# Design review: a minibinder for an arthropod T-box protein

Target, a T-box domain-containing protein from Arthropoda (possibly one domain of it): MLKPKCNCPELERVDCRLENKELWDRFHELGTEMIITKTGRRMFPTVRCSFSGVELDARYVALMDIVPVDVKRYRYAYHRSSWLVAGKADAPAPVRLYMHPDAPFTGEQLRKQVVSFEKTKLTNNEMDKSGHIVLNSMHKYQPRIHLVKLRPDYHYNGNTPVINNVEYQQFRTFVFPETQFIAVTAYQNQLITKLKIDSNPFAKGFRDSSRLTDLERYEM

Starting design, a 66-residue minibinder: MFKFMIKIMKKLKKKFGGKHKDKFDKLIKKLKKGDMRAVNKSTKFLNDLEDEVPNDEELQEILEML

This is the structural model for those sequences.
């Protein structure tokens, strides 16, 4: 289990809450699976978090990465409805940081809103050039949320901050064990499929309509 | 769940059924019989179809539901 880490006393006061914890807990009880595809697939549930204890005048970047939980490769045993260790893990892809697209945030902005990593995409394509997160199928992963406090003298004139490694920054890492998942190219446990379809509001809209484009409504 | 998947598969068959017609028909038939494995097999088939048409926004939006 990866542990939370903080290298900045000011960030020790910050609390991070998983806003959709109840939904994650329901998936966790079943054994969460996340689809990965060649072109990239968004996570469901999404990682939605909120922050408190931030400095209102400071500026922050929220990032996510996804790291292996162990060095094991898994398979699903249908007759047992459970995951079994099938062998040693394949070599992991390099870890990629996903920066939240609305970064940087002021502390005031962070306090007032939910930070959602809904646009993160997961891929099994080792040659991906779109910046998606590359994972191995049948391996177990832990999302991590990193909050970086930008130095007061940082100037970017509207450019997005560049953060290649959080360890060079004033940062704090938050970990929610209920967000662990096994990456798959197709769901193995049918109850995961059912829970996703029943929980996803876009799936409900499709069930009630004959038009594929019902989901193109602009969200404000 | 089976009705939801059948609705999706029939809709996508209308758009992509040409060279994949037999695969769509086979999976829809299994879904109508309540074959639980057919749900995941259908999802796998649709994920593979995305590789053939990587820029189709309708398929992408549907697959995000699955």
């Amino acid at each position: 289990m990866l542990k939370p880490k903080c290298n900045c006393p000011e960030l020790e006061r910050v609390d991070c809450r998983l806003e959709n914890k109840e939904l994650w807990d329901r998936f966790h009880e079943l054994g969460t699976e996340m689809i990965i595809t060649k072109t990239g697939r968004r996570m469901f549930p999404t990682v939605r978090c909120s922050f408190s204890g931030v400095e209102l005048d400071a500026r922050y970047v929220a990032l996510m990465d996804i790291v292996p939980v162990d060095v094991k490769r898994y398979r699903y045993a249908y007759h047992r409805s459970s995951w079994l260790v099938a062998g040693k893990a394949d070599a992991p892809a390099p870890v990629r940081l996903y920066m939240h697209p609305d970064a940087p945030f002021t502390g005031e902005q962070l306090r007032k809103q939910v930070v959602s990593f809904e646009k993160t995409k997961l891929t099994n394509n080792e040659m991906d050039k779109s910046g998606h997160i590359v994972l191995n199928s049948m391996h177990k992963y832990q999302p991590r949320i990193h909050l970086v406090k930008l130095r007061p003298d940082y100037h970017y004139n509207g450019n997005t901050p560049v953060i290649n490694n959080v360890e060079y920054q004033q940062f704090r890492t938050f970990v929610f064990p209920e967000t662990q998942f096994i990456a798959v190219t197709a769901y193995q446990n049918q109850l995961i499929t059912k829970l996703k379809i029943d929980s996803n509001p876009f799936a409900k809209g499709f069930r009630d309509s004959s038009r594929l484009t019902d989901l193109e409504r602009y969200e404000m | 769940m089976f009705k939801f998947m059948i609705k999706i598969m029939k809709k996508l068959k209308k758009k992509f059924g040409g060279k994949h017609k037999d695969k769509f028909d086979k999976l829809i038939k299994k879904l109508k019989k309540g074959d639980m494995r057919a749900v995941n097999k259908s999802t796998k088939f649709l994920n593979d179809l995305e590789d053939e048409v990587p820029n189709d926004e309708e398929l992408q939006e549907i697959l995000e539901m699955l």

The target site had two parts. A helical region offered the nonpolar residues I197, F202, A203 and F206. Beside it lay more polar loops, including the basic K38, R41 and R42 and the stretch from T185 to N189. The binder approached with helices 1, 3 and 4 and both chain ends.

All structures and binding outcomes here were computed, with no measurements behind them. Each step edited the working design, meaning the best design up to that point.

## Step 1: F4->I, E61->Y and L66->Q

Binder F4, in helix 1, lay against target I197, A203, F206 and R207. E61, in helix 4, grazed target L212. The terminal L66 touched target I197 and hydrogen-bonded through its backbone to Y187 and K196.

The call for these edits: predicted binding was sharply down. The variant could not be placed reliably on the target. Losing the broad aromatic face of F4 was a plausible cause, though no edit was isolated.

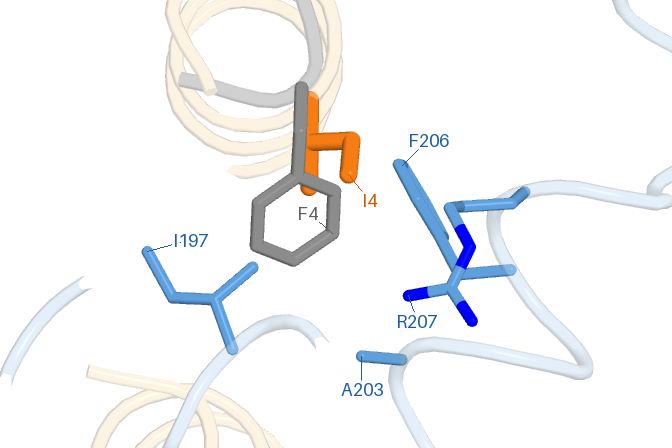
Binder F4->I with target I197, A203, F206 and R207, showing the old side chain in gray, the new in orange and target residues in blue. Throughout, dashed lines are the polar contacts of just the one model drawn; the text follows the consensus of the predictions, so the two can differ.

## Step 2: I62->T

Binder I62, in helix 4, had no lasting contact with the target.

I62->T made modelled binding about the same and was not kept. Threonine also stayed clear of the target, which probably explained the tolerance.

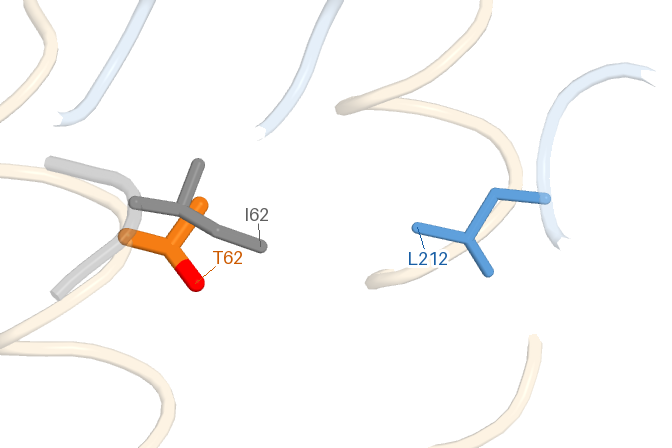
Binder I62->T with target L212.

## Step 3: R37->S

Binder R37, in helix 3, only brushed target Q190.

R37->S was expected to leave the complex essentially unchanged, and the starting design stayed. Serine brushed Q190 too, suggesting that arginine's length and charge had contributed little.

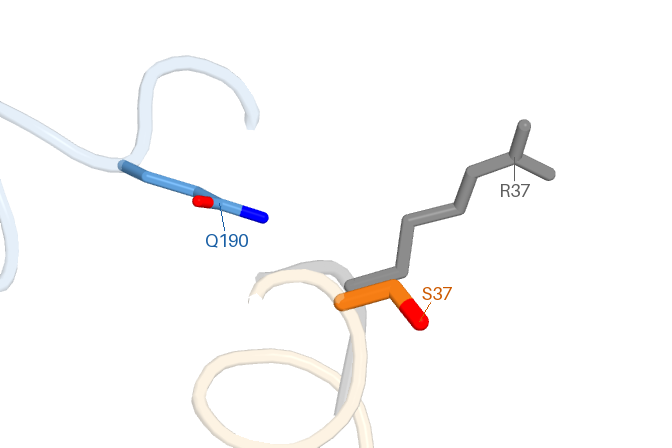
Binder R37->S with target Q190.

## Step 4: D51->N

Binder D51, in helix 3, rested against target K38.

The call for D51->N: predicted binding was flat, so the edit was left out. Asparagine made only glancing contact with K38, and backbone hydrogen bonds from binder L63 to target R41 and binder L66 to target Y187 disappeared. The negative charge at position 51 appeared dispensable.

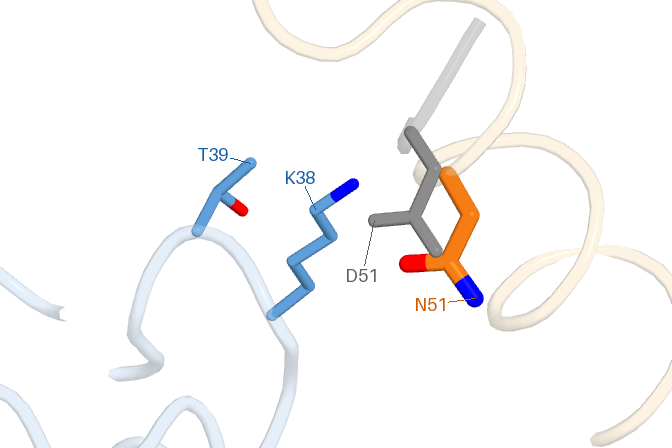
Binder D51->N with target K38 and T39.

## Step 5: M1->R, K11->R and E58->W

The binder's first residue, M1, lay against target T193, K194 and I197. K11, in helix 1, skimmed target S210 and R211, while E58, in helix 4, had no stable partner.

These edits made computed binding weaker and were dropped. No dependable bound arrangement emerged. Arginine at position 1 may have suited nonpolar I197 and positive K194 poorly, but the other edits could have contributed.

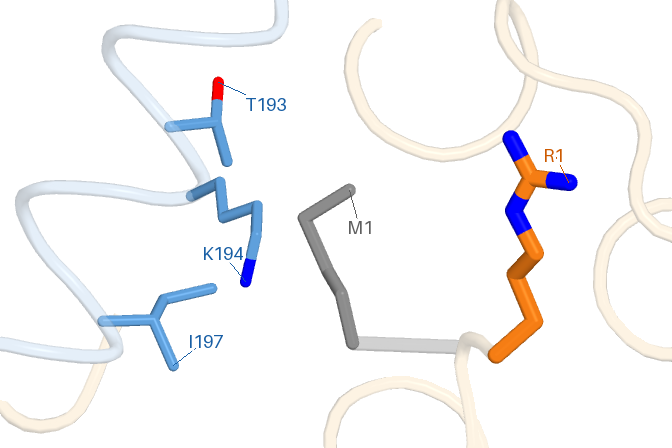
Binder M1->R, laid onto the earlier design's pose, with target T193, K194 and I197.

## Step 6: K11->Q and L63->K

Binder K11 lightly touched target S210 and R211. L63, in helix 4, leaned on target R41 and hydrogen-bonded to it through the binder backbone.

The pair was expected to weaken the complex and was set aside. Q11 reached target F206 and L212, while K63 stayed against R41 without the hydrogen bond. Repulsion between those positive side chains may have outweighed any benefit at position 11.

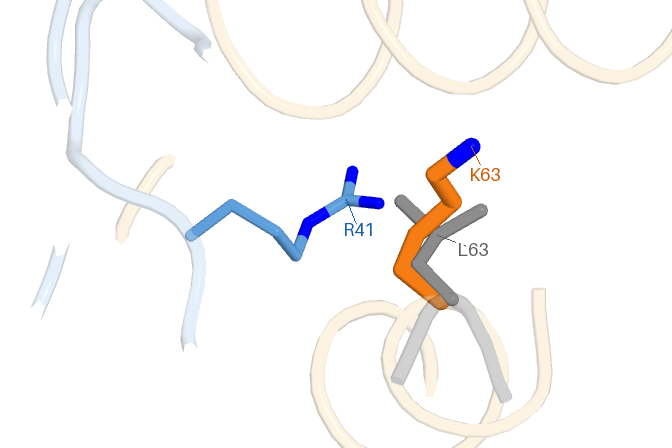
Binder L63->K with target R41.

## Step 7: M1->R, R37->S and L63->Q

Binder M1 contacted target T193, K194 and I197, binder R37 grazed target Q190, and binder L63 engaged target R41.

The call for this set: predicted binding was down, and the working design stood. The variant's placement was too uncertain to assign contacts. Since R37->S alone had been neutral, suspicion fell on the replacement of nonpolar residues at positions 1 and 63.

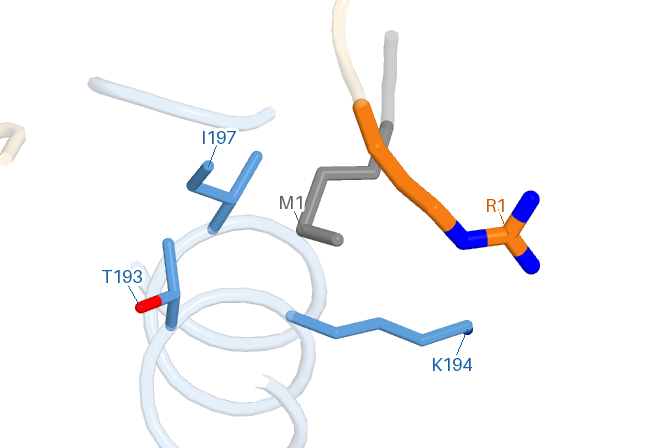
Binder M1->R with target T193, K194 and I197.

## Step 8: I8->F and N47->E

Binder I8, in helix 1, touched target F206. N47, in helix 3, sat against target T37 and hydrogen-bonded to target R41 and the T185 backbone.

The edits made modelled binding weaker and were discarded. No trustworthy complex was obtained. Phenylalanine might have crowded F206, or glutamate, which lacks asparagine's side-chain hydrogen-bond donor, might have disrupted the loop contacts.

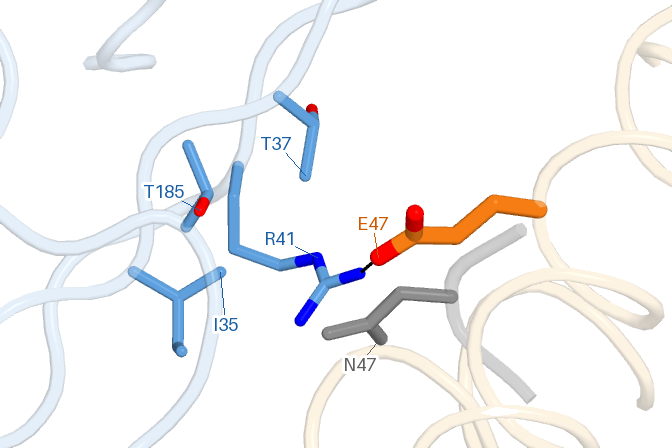
Binder N47->E with target I35, T37, R41 and T185.

## Step 9: M1->F, N40->F and E64->D

Binder M1 touched target T193, K194 and I197. N40, in helix 3, lay against target Y187, hydrogen-bonding to its backbone and to T193. E64, in helix 4, contacted target R42 and bonded to its backbone, while its own backbone bonded to target K196.

The combination was expected to weaken the complex and was not retained. F1 kept K194 and I197, F40 shifted to target Q188, N189 and Q190 without hydrogen bonds, and D64 merely skimmed target R41, R42 and N200. The lost hydrogen bonds offered a likely explanation.

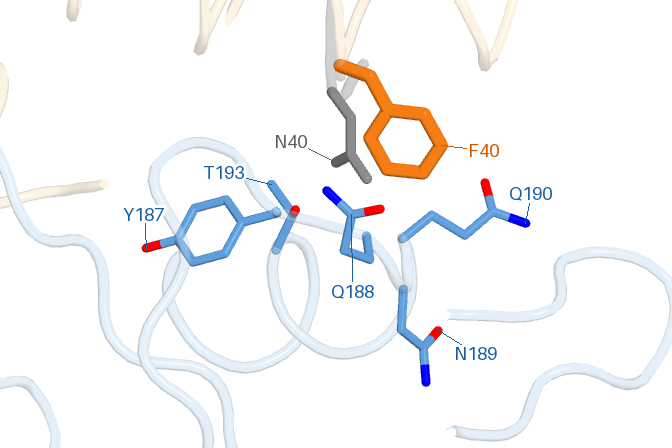
Binder N40->F with target Y187, Q188, N189, Q190 and T193.

## Step 10: E57->P

Binder E57, in helix 4, made no persistent target contact.

The call for E57->P: computed binding was flat, and the edit was not adopted. Proline made no steady contact either. It often disrupts helices, but this position apparently tolerated it.

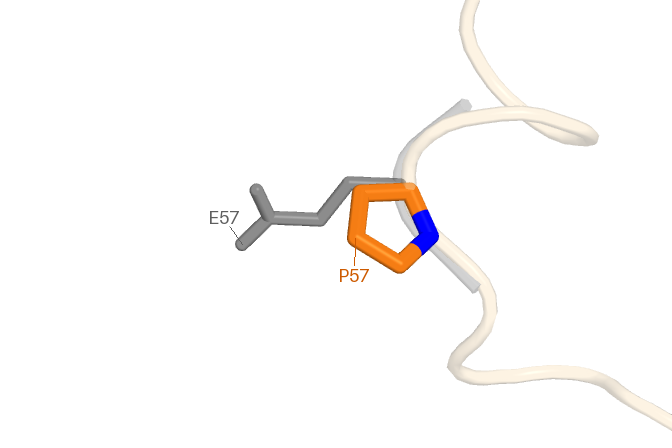
Binder E57->P, with no target residue close enough to draw.

## Step 11: K11->L and M36->L

Binder K11 brushed target S210 and R211. M36, in helix 3, rested on target Q190 and hydrogen-bonded to it through the binder backbone.

The pair made predicted binding stronger and entered the working design. L11 settled against target F206 and L215. L36 still touched Q190 without the hydrogen bond, and binder N40 gained one to the target Q188 backbone. Leucine plausibly extended the nonpolar cover over F206, though neither edit was tested alone.

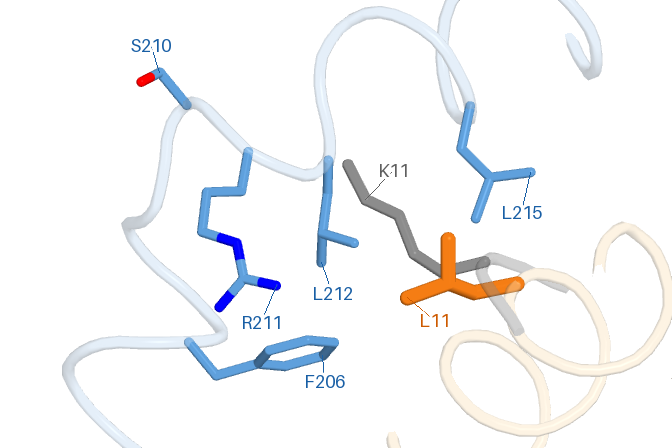
Binder K11->L with target F206, S210, R211, L212 and L215.

## Step 12: E61->K

In the working design, binder E61 in helix 4 had no stable target partner.

E61->K was expected to strengthen the complex and was carried forward. Lysine found no steady partner either, although binder K7 gained a hydrogen bond to the target S209 backbone. Contacts at position 61 did not explain the gain.

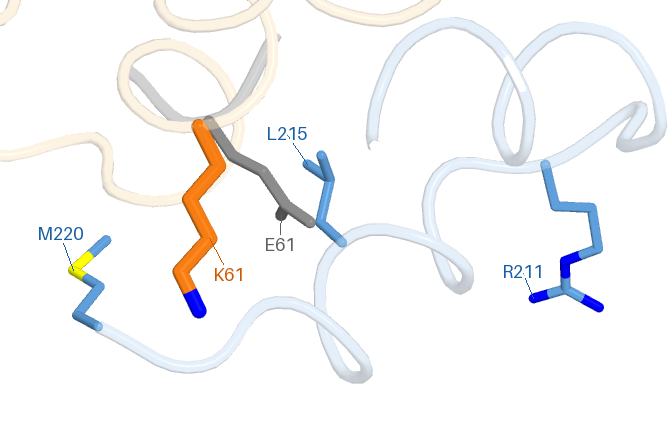
Binder E61->K with target R211, L215 and M220.

## Step 13: E58->M and L66->I

Binder E58 now touched target L212. L66 still lay against target I197, its backbone bonding to Y187 and K196.

The call for this pair: predicted binding was down, so neither was kept. M58 contacted target E219 instead, and I66 retained I197 and K196 but lost the Y187 bond, while some contacts appeared elsewhere. Isoleucine's branching near the backbone may have shifted the chain end, but position 58 could also have been responsible.

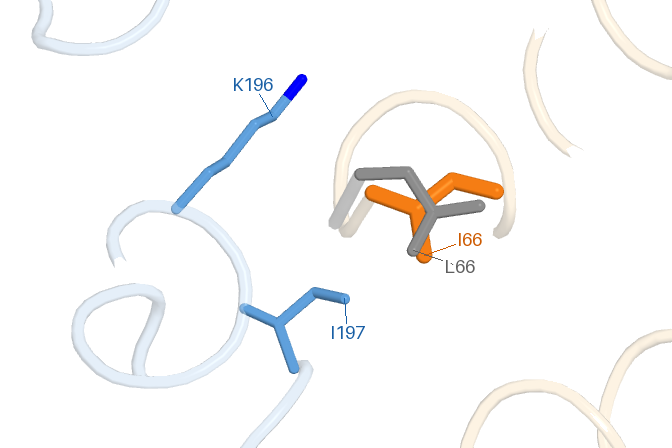
Binder L66->I with target K196 and I197.

## Step 14: K15->R, T43->I and D51->E

Binder K15, in helix 1, had no lasting contact. In helix 3, T43 grazed target Y187 and T193, while D51 touched target K38 and hydrogen-bonded to its backbone.

These edits made modelled binding stronger, and all joined the working design. I43 pressed against Y187, E51 touched K38 without the hydrogen bond, and R15 remained unengaged. Binder L63 gained contact with target R41, while binder K7, N47 and L63 lost hydrogen bonds. Better nonpolar contact with Y187 may have compensated, though the credit belonged to the set.

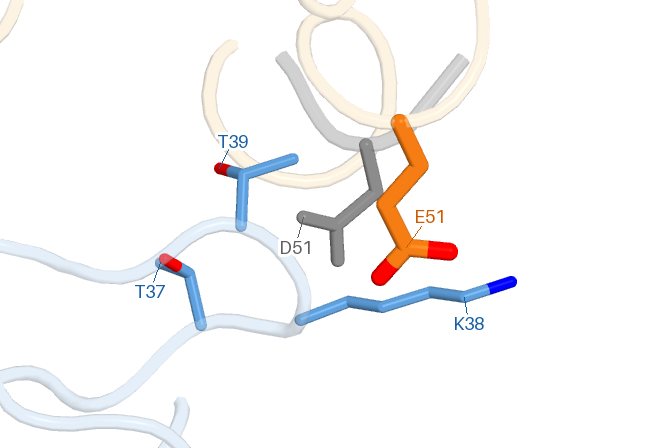
Binder D51->E with target T37, K38 and T39.

## Step 15: N47->Q

Binder N47 sat against target T37 and hydrogen-bonded to target R41.

N47->Q was expected to weaken the complex and was dropped. Glutamine exchanged those contacts for a bond to the target T185 backbone. Binder E64 gained a salt bridge with R41, but binder L11, E50 and E51 lost contacts with target F206, T39 and K38, respectively. The extra methylene probably nudged the binder out of alignment.

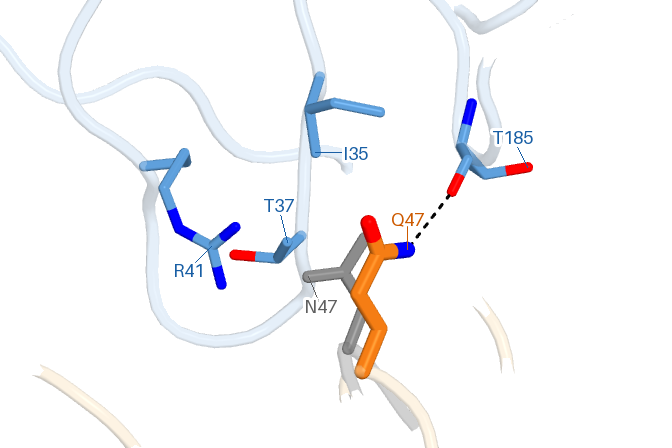
Binder N47->Q with target I35, T37, R41 and T185.

## The final design

The best design came from step 14 and carried K11->L, K15->R, M36->L, T43->I, D51->E and E61->K. Its predicted binding was far better than the starting design's, with a confidently modelled interface.

Final sequence: MFKFMIKIMKLLKKRFGGKHKDKFDKLIKKLKKGDLRAVNKSIKFLNDLEEEVPNDEELQKILEML

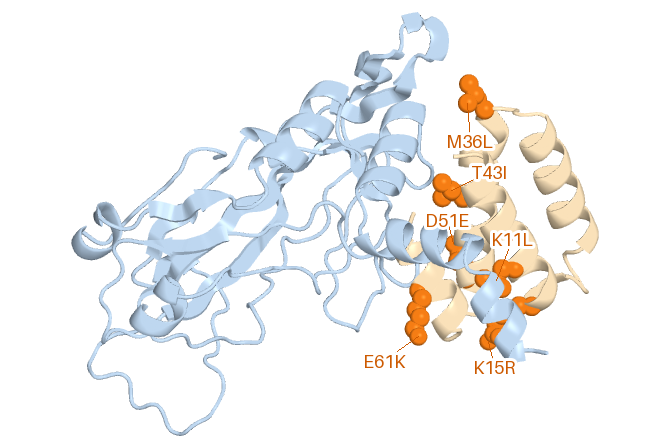
The whole final complex, with the target in pale blue, the binder in pale orange and side chains that differ from the start as orange spheres.

## What this target wants from a binder

The predictions favored nonpolar cover over the target's helical region. Binder F4, I8, L11 and M65 surrounded target F206, with binder K7 bonding to its backbone, while binder M1, F4 and L66 covered target I197.

Along the loops, they favored short amides at binder positions 40 and 47, hydrogen-bonding to target Y187, T193 and R41. The best design also set nonpolar I43 against target Y187 and paired acidic E50, which was never varied, with target R41. Lysine was preferred to glutamate at binder position 61 for unclear reasons, and positions 37, 51, 57 and 62 tolerated the single edits tried.

The clearest change to avoid was lengthening binder N47 to glutamine. With less certainty, because the edits came in groups, the predictions also disfavored positive charge at binder positions 1 and 63, an aromatic ring at 40, and replacing F4 or L66.